The target is ribosome-binding factor A from Phycisphaerae.

Target sequence: MRERRGKGPKLPSGVSFSSDGTARHEAPSSRPAQVASVLQRALQDRIVRGLSDPRLQGMVSIQEVRLSPDLLAARIKVSVLPADRGPLSLAALRSAIGFFRSSLRETTSLRRVPQLIFELIPPTEEALP

Starting antibody Fv, with heavy (HC) and light (LC) chains each numbered sequentially: VH: QVQLVQSGAEVKKPGASVKVSCKASGYTFTFRRIHWVRQAPGQGLEYMGWISASSGNTNYAQKFQGRVTMTRDTSISTVYMEVRRLRSDDTAVYYCATARHYEVVWGQGTLVTVSS VL: DIVMTQSPSSLSASVGDRVTITCRASQNIGNQLHWYQHEPGKAPKLLIYAASNLQGGVTSRFSGSGSGTDFTLTISTLQPEDFATYYCLQSHSTISTFGGGTKVDIK

The two are predicted to dock like this:
Amino acid sequence: MRERRGKGPKLPSGVSFSSDGTARHEAPSSRPAQVASVLQRALQDRIVRGLSDPRLQGMVSIQEVRLSPDLLAARIKVSVLPADRGPLSLAALRSAIGFFRSSLRETTSLRRVPQLIFELIPPTEEALP
Amino acid sequence: QVQLVQSGAEVKKPGASVKVSCKASGYTFTFRRIHWVRQAPGQGLEYMGWISASSGNTNYAQKFQGRVTMTRDTSISTVYMEVRRLRSDDTAVYYCATARHYEVVWGQGTLVTVSS
Amino acid sequence: DIVMTQSPSSLSASVGDRVTITCRASQNIGNQLHWYQHEPGKAPKLLIYAASNLQGGVTSRFSGSGSGTDFTLTISTLQPEDFATYYCLQSHSTISTFGGGTKVDIK
């Protein structure tokens, strides 16, 4: 995670990087992974504080954030408890994308906030017992 | 409360096809599989296969592979099970079922009679 | 498909008897074995799930045991409402399979 540069969550130290052009000795995380960590913490914190949308009725947990290689889009996979609250909670999150993007601009040091694409993780389908 | 409601009884001739519907309510339709089980008169329970309501992916018991097709329509929360090239030994009550956390809900059953 | 061999295929018993029904799987299925009670014209009723767990609302006269390939359903004290056909069902593989059934008749 990135530490706050006047705003947002701090990132973990220990990121290393080589850029000499011929060989790269990769850091523990890449730039997309670093941005993903920042987004996950900031978005989860904002969701915990709640939204005004009454469709947000489940406990929403962000399970994964994956950035596109160009850092222009972020896919955010969420789980919802209880599971049947998932579809309405997802609709609430999607309706609030503008709010989330504004919140990210205020609480993180990201130069450009990616497009947010929320996806619901459905429960595991079960065999007949 | 979870409920599965099946279409009514059918009488068919050998060689025909039958398509039984199963309409789900009381849960998020795309979150569960629908299973199909049948019982011929005087016979045991026989598992036929399942369909994923979300993906439409199917799996059929070996005995039914090639003769059974399951489909779903998510807009009306309904699954269909079709048996082709019917024989007299396909006479049975056909059940749909769904399960979550070891709680099982069955449809009321659909009698399909195959006679010449 | 996994073959489930259920025995006996039928039995006669009196009210008060202890009844034991067995199922054998053609391969190891862990604890993914379930027991159903079935009466003609009704939907099957789940009694025992995952080998030994009593389903809610089911009388404690029913119990299940076993793992791997050999499983047992026991009715401790048979009652008039217990005369039915019983099936095991495995859910270990992608395709579930029922045993052949055990009809429990009044003696």

None of these binders has been made or assayed, so all structures and binding effects are computed predictions.

Round 1 pairs HC His35→Ile in CDR-H1 with HC Ser54→Arg in CDR-H2. His35 hydrogen-bonds to the backbone of target Glu126 and Leu128 and rests against Ala127 and Leu128, while Ser54 hydrogen-bonds to target Glu125. The variant is predicted to bind more strongly than the start, and it becomes the incumbent. Ile35 lies against target Leu128 and Arg54 against Pro122. HC Val104 also reaches target Leu128, and HC Arg33 and Arg100 press against Glu126. A greasier setting for the leucine may outweigh the lost hydrogen bonds, though neither swap can be credited alone.

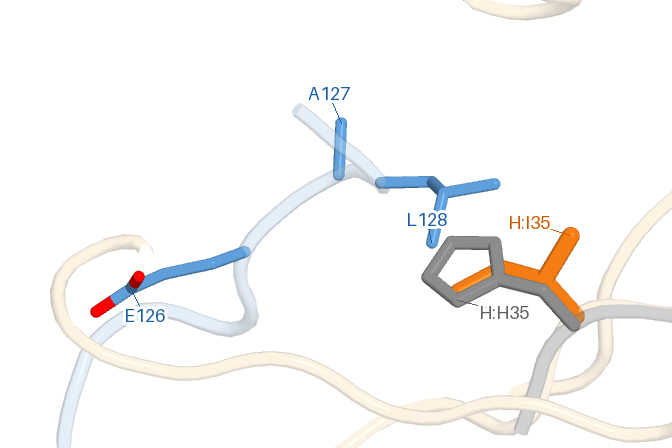
HC His35→Ile beside target Glu126, Ala127 and Leu128, with the old side chain gray, the new one orange and target residues blue. Each close-up shows one of several predicted models, with close polar atoms joined by dashes; some don't hold up in repeat predictions, and the text doesn't count them.

Round 2 tries HC Arg54→Val with HC Ala97→Leu at the base of CDR-H3. Arg54 leans on target Pro122, and Ala97 only grazes target Leu128. The modelled interaction loses a great deal of strength against the incumbent, so both swaps are dropped. Val54 hardly reaches target Pro122 or Glu125. Leu97 meets target Leu128, but HC Trp106 loses it, and HC Thr28 lets go of target Asp84. The larger leucine may displace existing packing, or the arginine's reach may be missed.

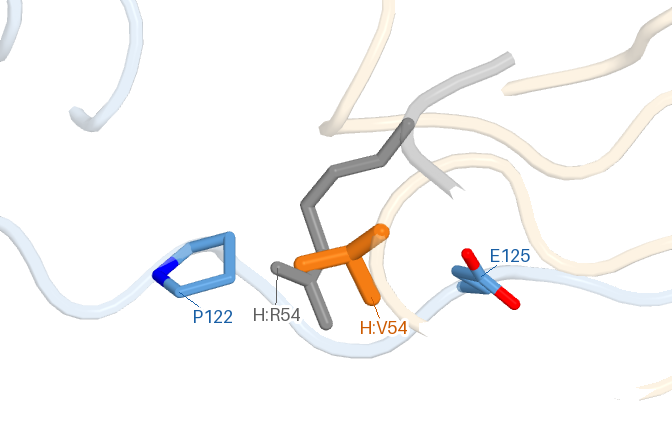
HC Arg54→Val near target Pro122 and Glu125.

Round 3 makes two CDR-H1 swaps, HC Thr28→Lys and HC Arg33→Phe. Thr28 hydrogen-bonds to target Asp84, and Arg33 lies along target Glu125 and Glu126, forming a salt bridge with the former. The predicted call is that binding is sharply down, and the incumbent stays. No reliable pose emerges. An aromatic ring is plausibly a poor neighbor for two glutamates, but the lysine could also be responsible.

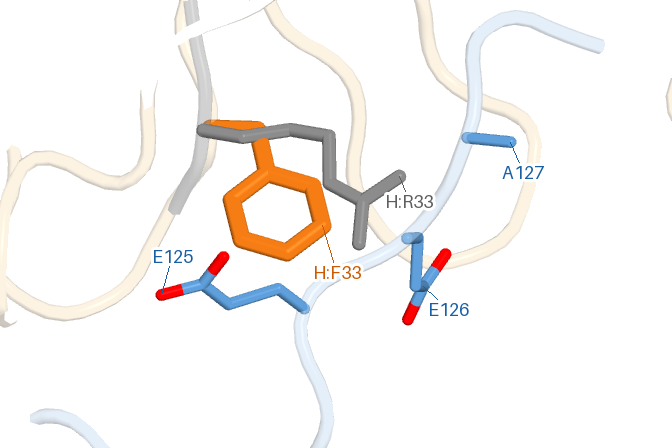
HC Arg33→Phe, overlaid on the earlier pose, with target Glu125, Glu126 and Ala127.

Round 4 tests LC His34→Met in CDR-L1, where the histidine sits against target Pro129. Judged against the incumbent, the swap confers greatly diminished predicted binding and is discarded. The variant cannot be placed with confidence. Since this is the only change, the flat, polar ring likely shapes the site for the proline in a way a flexible methionine cannot.

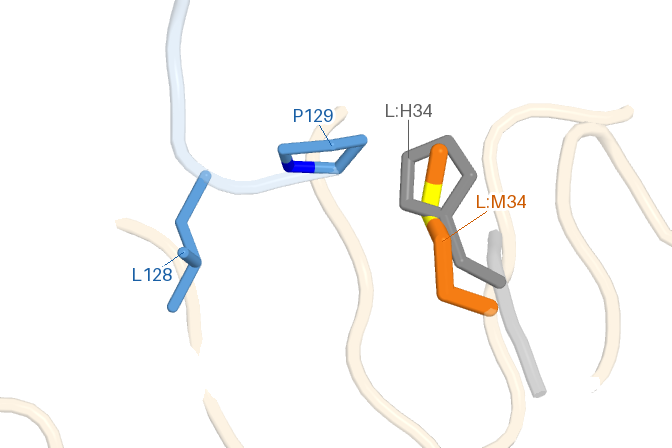
LC His34→Met near target Leu128 and Pro129.

Round 5 is HC Arg33→Lys, replacing the residue that contacts target Glu126 and pairs with Glu125. Built from the incumbent, the variant is expected to be neither appreciably stronger nor weaker, so Arg33 stays. Lys33 rests on target Glu125 and Ala127 without a salt bridge. That particular bridge thus seems dispensable, at least while a long, positive side chain remains near the acidic stretch.

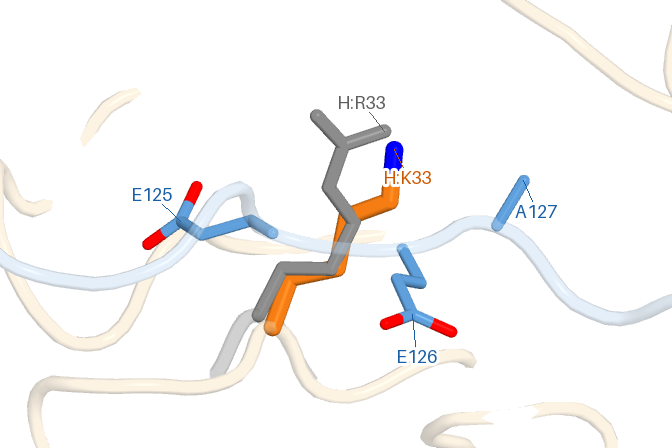
HC Arg33→Lys alongside target Glu125, Glu126 and Ala127.

Round 6 combines HC Trp50→Tyr in CDR-H2 with HC Arg100→Val in CDR-H3. Trp50 just brushes target Glu125, whereas Arg100 lies against target Pro123 and Glu126. Predicted recognition of the target is much poorer, and neither swap is kept. There is no dependable pose to inspect. Valine lacks arginine's reach and charge, which may matter beside a glutamate, though the tryptophan could have a structural role of its own.

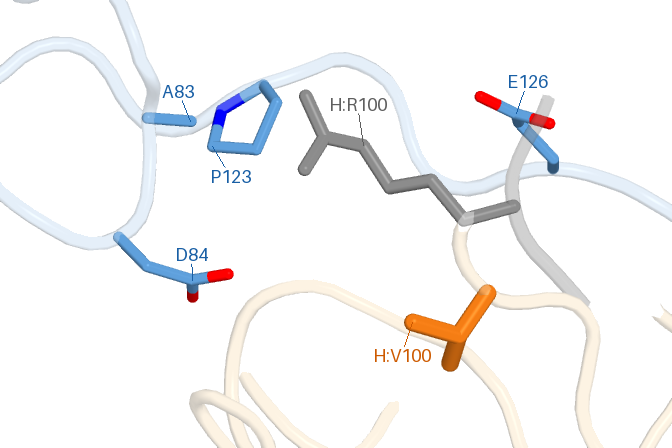
HC Arg100→Val, overlaid on the earlier pose, with target Ala83, Asp84, Pro123 and Glu126.

Round 7 tries HC Ser52→Asn in CDR-H2, where the serine hydrogen-bonds to target Glu125. This variant is expected to bind more strongly, and it takes over as incumbent. The pose shifts, bringing Asn52 against target Thr124. HC Phe31 makes a backbone-to-backbone hydrogen bond with that threonine, HC Arg33 also bonds to its backbone, and HC Ala99 meets target Leu128. HC Thr28 gives up target Asp84, and Phe31 leaves target Pro87. The benefit appears to come from the new arrangement around Thr124 more than from asparagine's own contact.

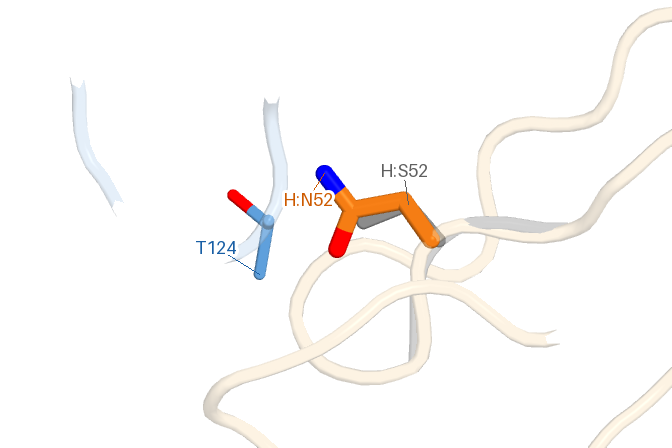
HC Ser52→Asn at target Thr124, with the old binder overlaid on the new pose.

Round 8 makes the swaps HC Phe31→Ile and LC Asn31→Lys, each in its chain's first CDR. Phe31 pairs its backbone with that of target Thr124, and Asn31 hydrogen-bonds to target Gln40. The computed interaction loses much of its strength, leaving the incumbent in place. No convincing pose is found. A branched isoleucine might disturb the backbone pairing, and lysine might overshoot the glutamine, but the two effects cannot be separated.

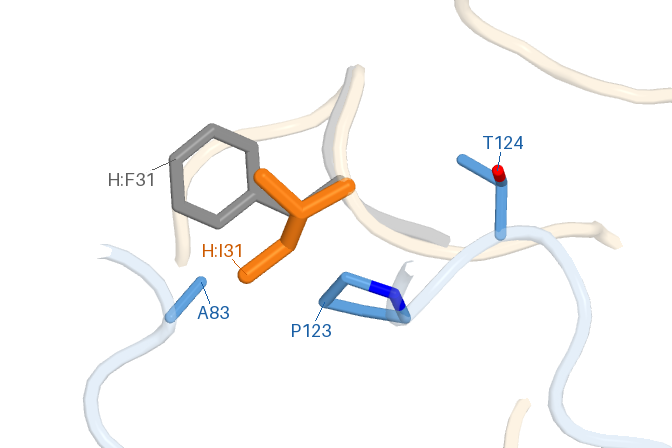
HC Phe31→Ile, overlaid on the earlier pose, with target Ala83, Pro123 and Thr124.

Round 9 tests HC Ile35→Met, where the isoleucine contacts target Leu128. Predicted binding is far down, and Ile35 is retained. Met35 still touches the leucine, but the pose moves and HC Phe31, Arg33 and Asn52 lose their contacts with target Thr124. Instead, Phe31 lies on target Pro122 and Pro123, and Arg33 forms a salt bridge with Glu125. Hydrophobicity alone seems insufficient here; isoleucine's compact shape may keep the target's tail in register.

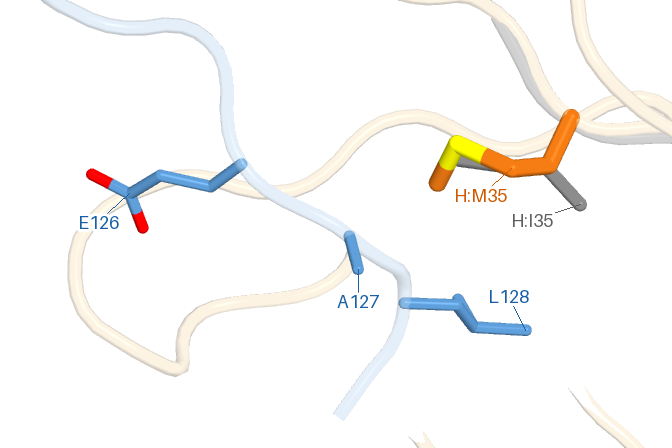
HC Ile35→Met near target Glu126, Ala127 and Leu128, with the old binder overlaid on the new pose.

Round 10 joins HC Thr30→Met in CDR-H1 with HC Arg54→Tyr. Both original residues only skim target Thr124. Relative to the incumbent, the pair confers severely reduced predicted binding and is set aside. The model finds no trustworthy pose, and such slight contacts do not explain so large a loss.

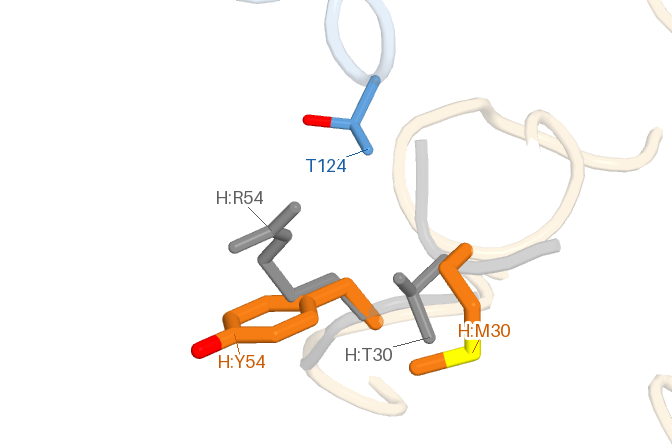
HC Arg54→Tyr and Thr30→Met, overlaid on the earlier pose, near target Thr124.

Round 11 brings together HC Tyr102→Leu in CDR-H3 and LC Gly30→Ala in CDR-L1. Tyr102 hydrogen-bonds to target Gln40 and the Ile62 backbone and nestles against Gln63 and Pro129; Gly30 scarcely reaches target Ala33. The variant is modelled as much the weaker binder, so the incumbent stands. Ala30 now sits on target Ala33, but Leu102 keeps only Pro129. HC Arg100 also loses target Leu81, and HC His101 loses packing and a hydrogen bond at Ser79. Without tyrosine's ring and hydroxyl, CDR-H3 may loosen from the target's strands, although the alanine could contribute.

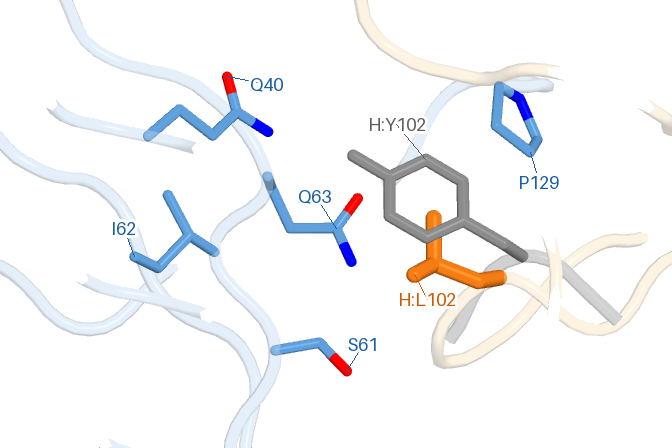
HC Tyr102→Leu with target Gln40, Ser61, Ile62, Gln63 and Pro129.

Round 12 is HC His101→Arg in CDR-H3. The histidine fits among target Met59, Ser61, Ser79, Val80 and Leu81, hydrogen-bonds to Ser79's side chain and backbone, and bonds through its own backbone to Glu126. Recognition of the target is computed to be far poorer, and the swap is dropped. Arg101 keeps only the Glu126 bond, while the pose shifts and the contacts with target Thr124 disappear. Arginine is probably too long for a niche that suits a compact, hydrogen-bonding ring.

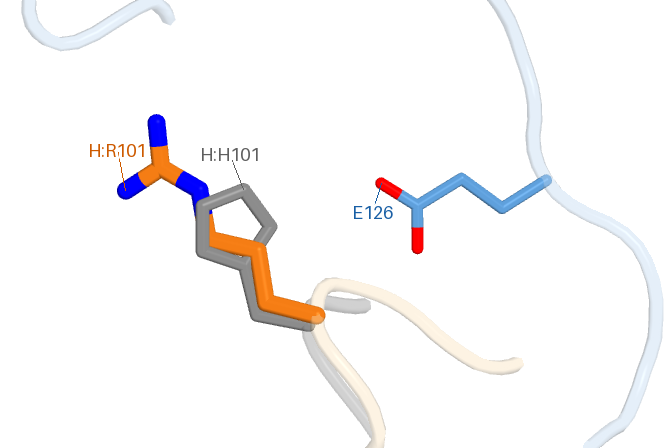
HC His101→Arg at target Glu126, with the old binder overlaid on the new pose.

Round 13 pairs HC Asn52→Ile with LC Gly30→Asp. Asn52 rests on target Thr124, and Gly30 glances off target Ala33. The variant is predicted to bind far less strongly, so neither swap goes forward. Ile52 lies against target Glu125, and Asp30 finds no lasting partner. The pose shifts, restoring the hydrogen bonds from HC Thr28 to target Asp84 but breaking those to Thr124 and parting HC Ala99 from target Leu128. This reverses much of round 7 and suggests that asparagine supports that arrangement, though the aspartate's effect is not isolated.

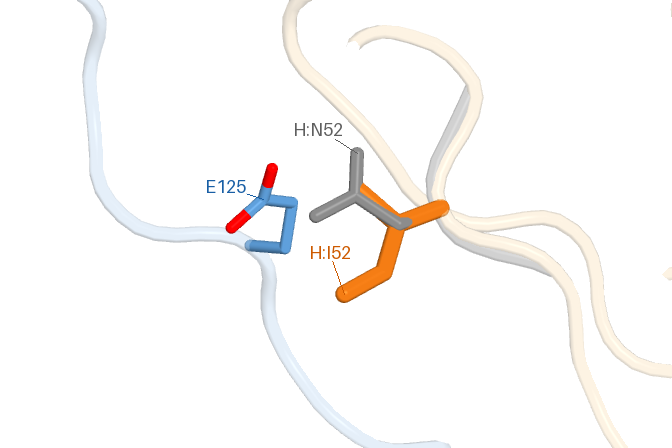
HC Asn52→Ile at target Glu125, with the old binder overlaid on the new pose.

Round 14 tries HC Ile35→Asn with LC Leu89→Asn in CDR-L3. Both original side chains press on target Leu128. The predicted interaction is much weaker than the incumbent's, and both swaps are dropped. No reliable pose results. Two polar amides likely make a poor replacement for the hydrophobic surface around the leucine.

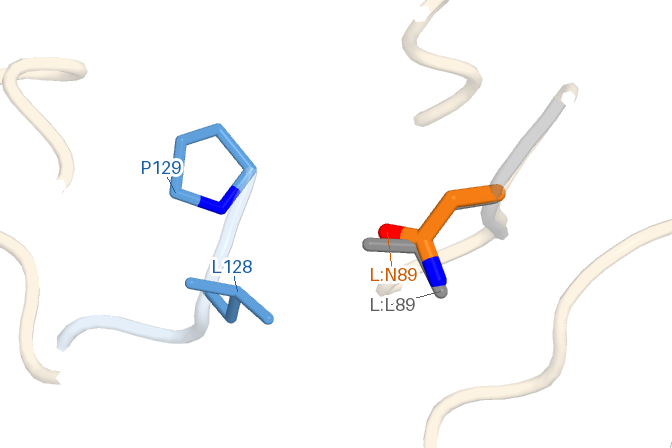
LC Leu89→Asn, overlaid on the earlier pose, near target Leu128 and Pro129.

The best design overall is the round 7 variant, carrying HC His35→Ile, Ser52→Asn and Ser54→Arg. It has a confidently modelled interface and is predicted to bind far better than the start.

Its sequence: VH: QVQLVQSGAEVKKPGASVKVSCKASGYTFTFRRIIWVRQAPGQGLEYMGWINARSGNTNYAQKFQGRVTMTRDTSISTVYMEVRRLRSDDTAVYYCATARHYEVVWGQGTLVTVSS VL: DIVMTQSPSSLSASVGDRVTITCRASQNIGNQLHWYQHEPGKAPKLLIYAASNLQGGVTSRFSGSGSGTDFTLTISTLQPEDFATYYCLQSHSTISTFGGGTKVDIK

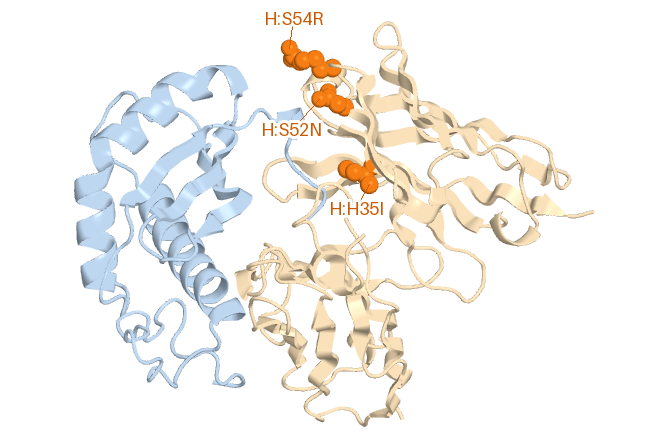
The whole final complex, with the target pale blue, the binder pale orange and side chains that differ from the start as orange spheres.

Against this target, the predictions favor a binder that holds the tail from Thr124 to Pro129 while CDR-H3 grips the nearby strands. Target Leu128 prefers close-fitting hydrophobic partners, supplied by HC Ile35, Ala99 and Val104 and LC Leu89. Target Pro129 is framed by the rings of LC His34, LC Tyr36 and HC Tyr102. Target Thr124 is best met by hydrogen bonds from HC Phe31 and Arg33, with a small amide at HC position 52. Long, positive side chains at HC positions 33 and 100 appear to suit target Glu125 and Glu126. Compact HC His101 fits at target Ser79, and HC Tyr102 offers a hydroxyl near target Gln40 and Ile62.

The clearest swaps to avoid are methionine at HC position 35 or LC position 34 and arginine at HC position 101. Paired swaps also argue, less firmly, against polar residues around target Leu128 and against aliphatic replacements for HC Asn52, Arg100 or Tyr102. Regaining a salt bridge to target Glu125 or hydrogen bonds to Asp84 is not predicted to make up for losing the hold on Thr124.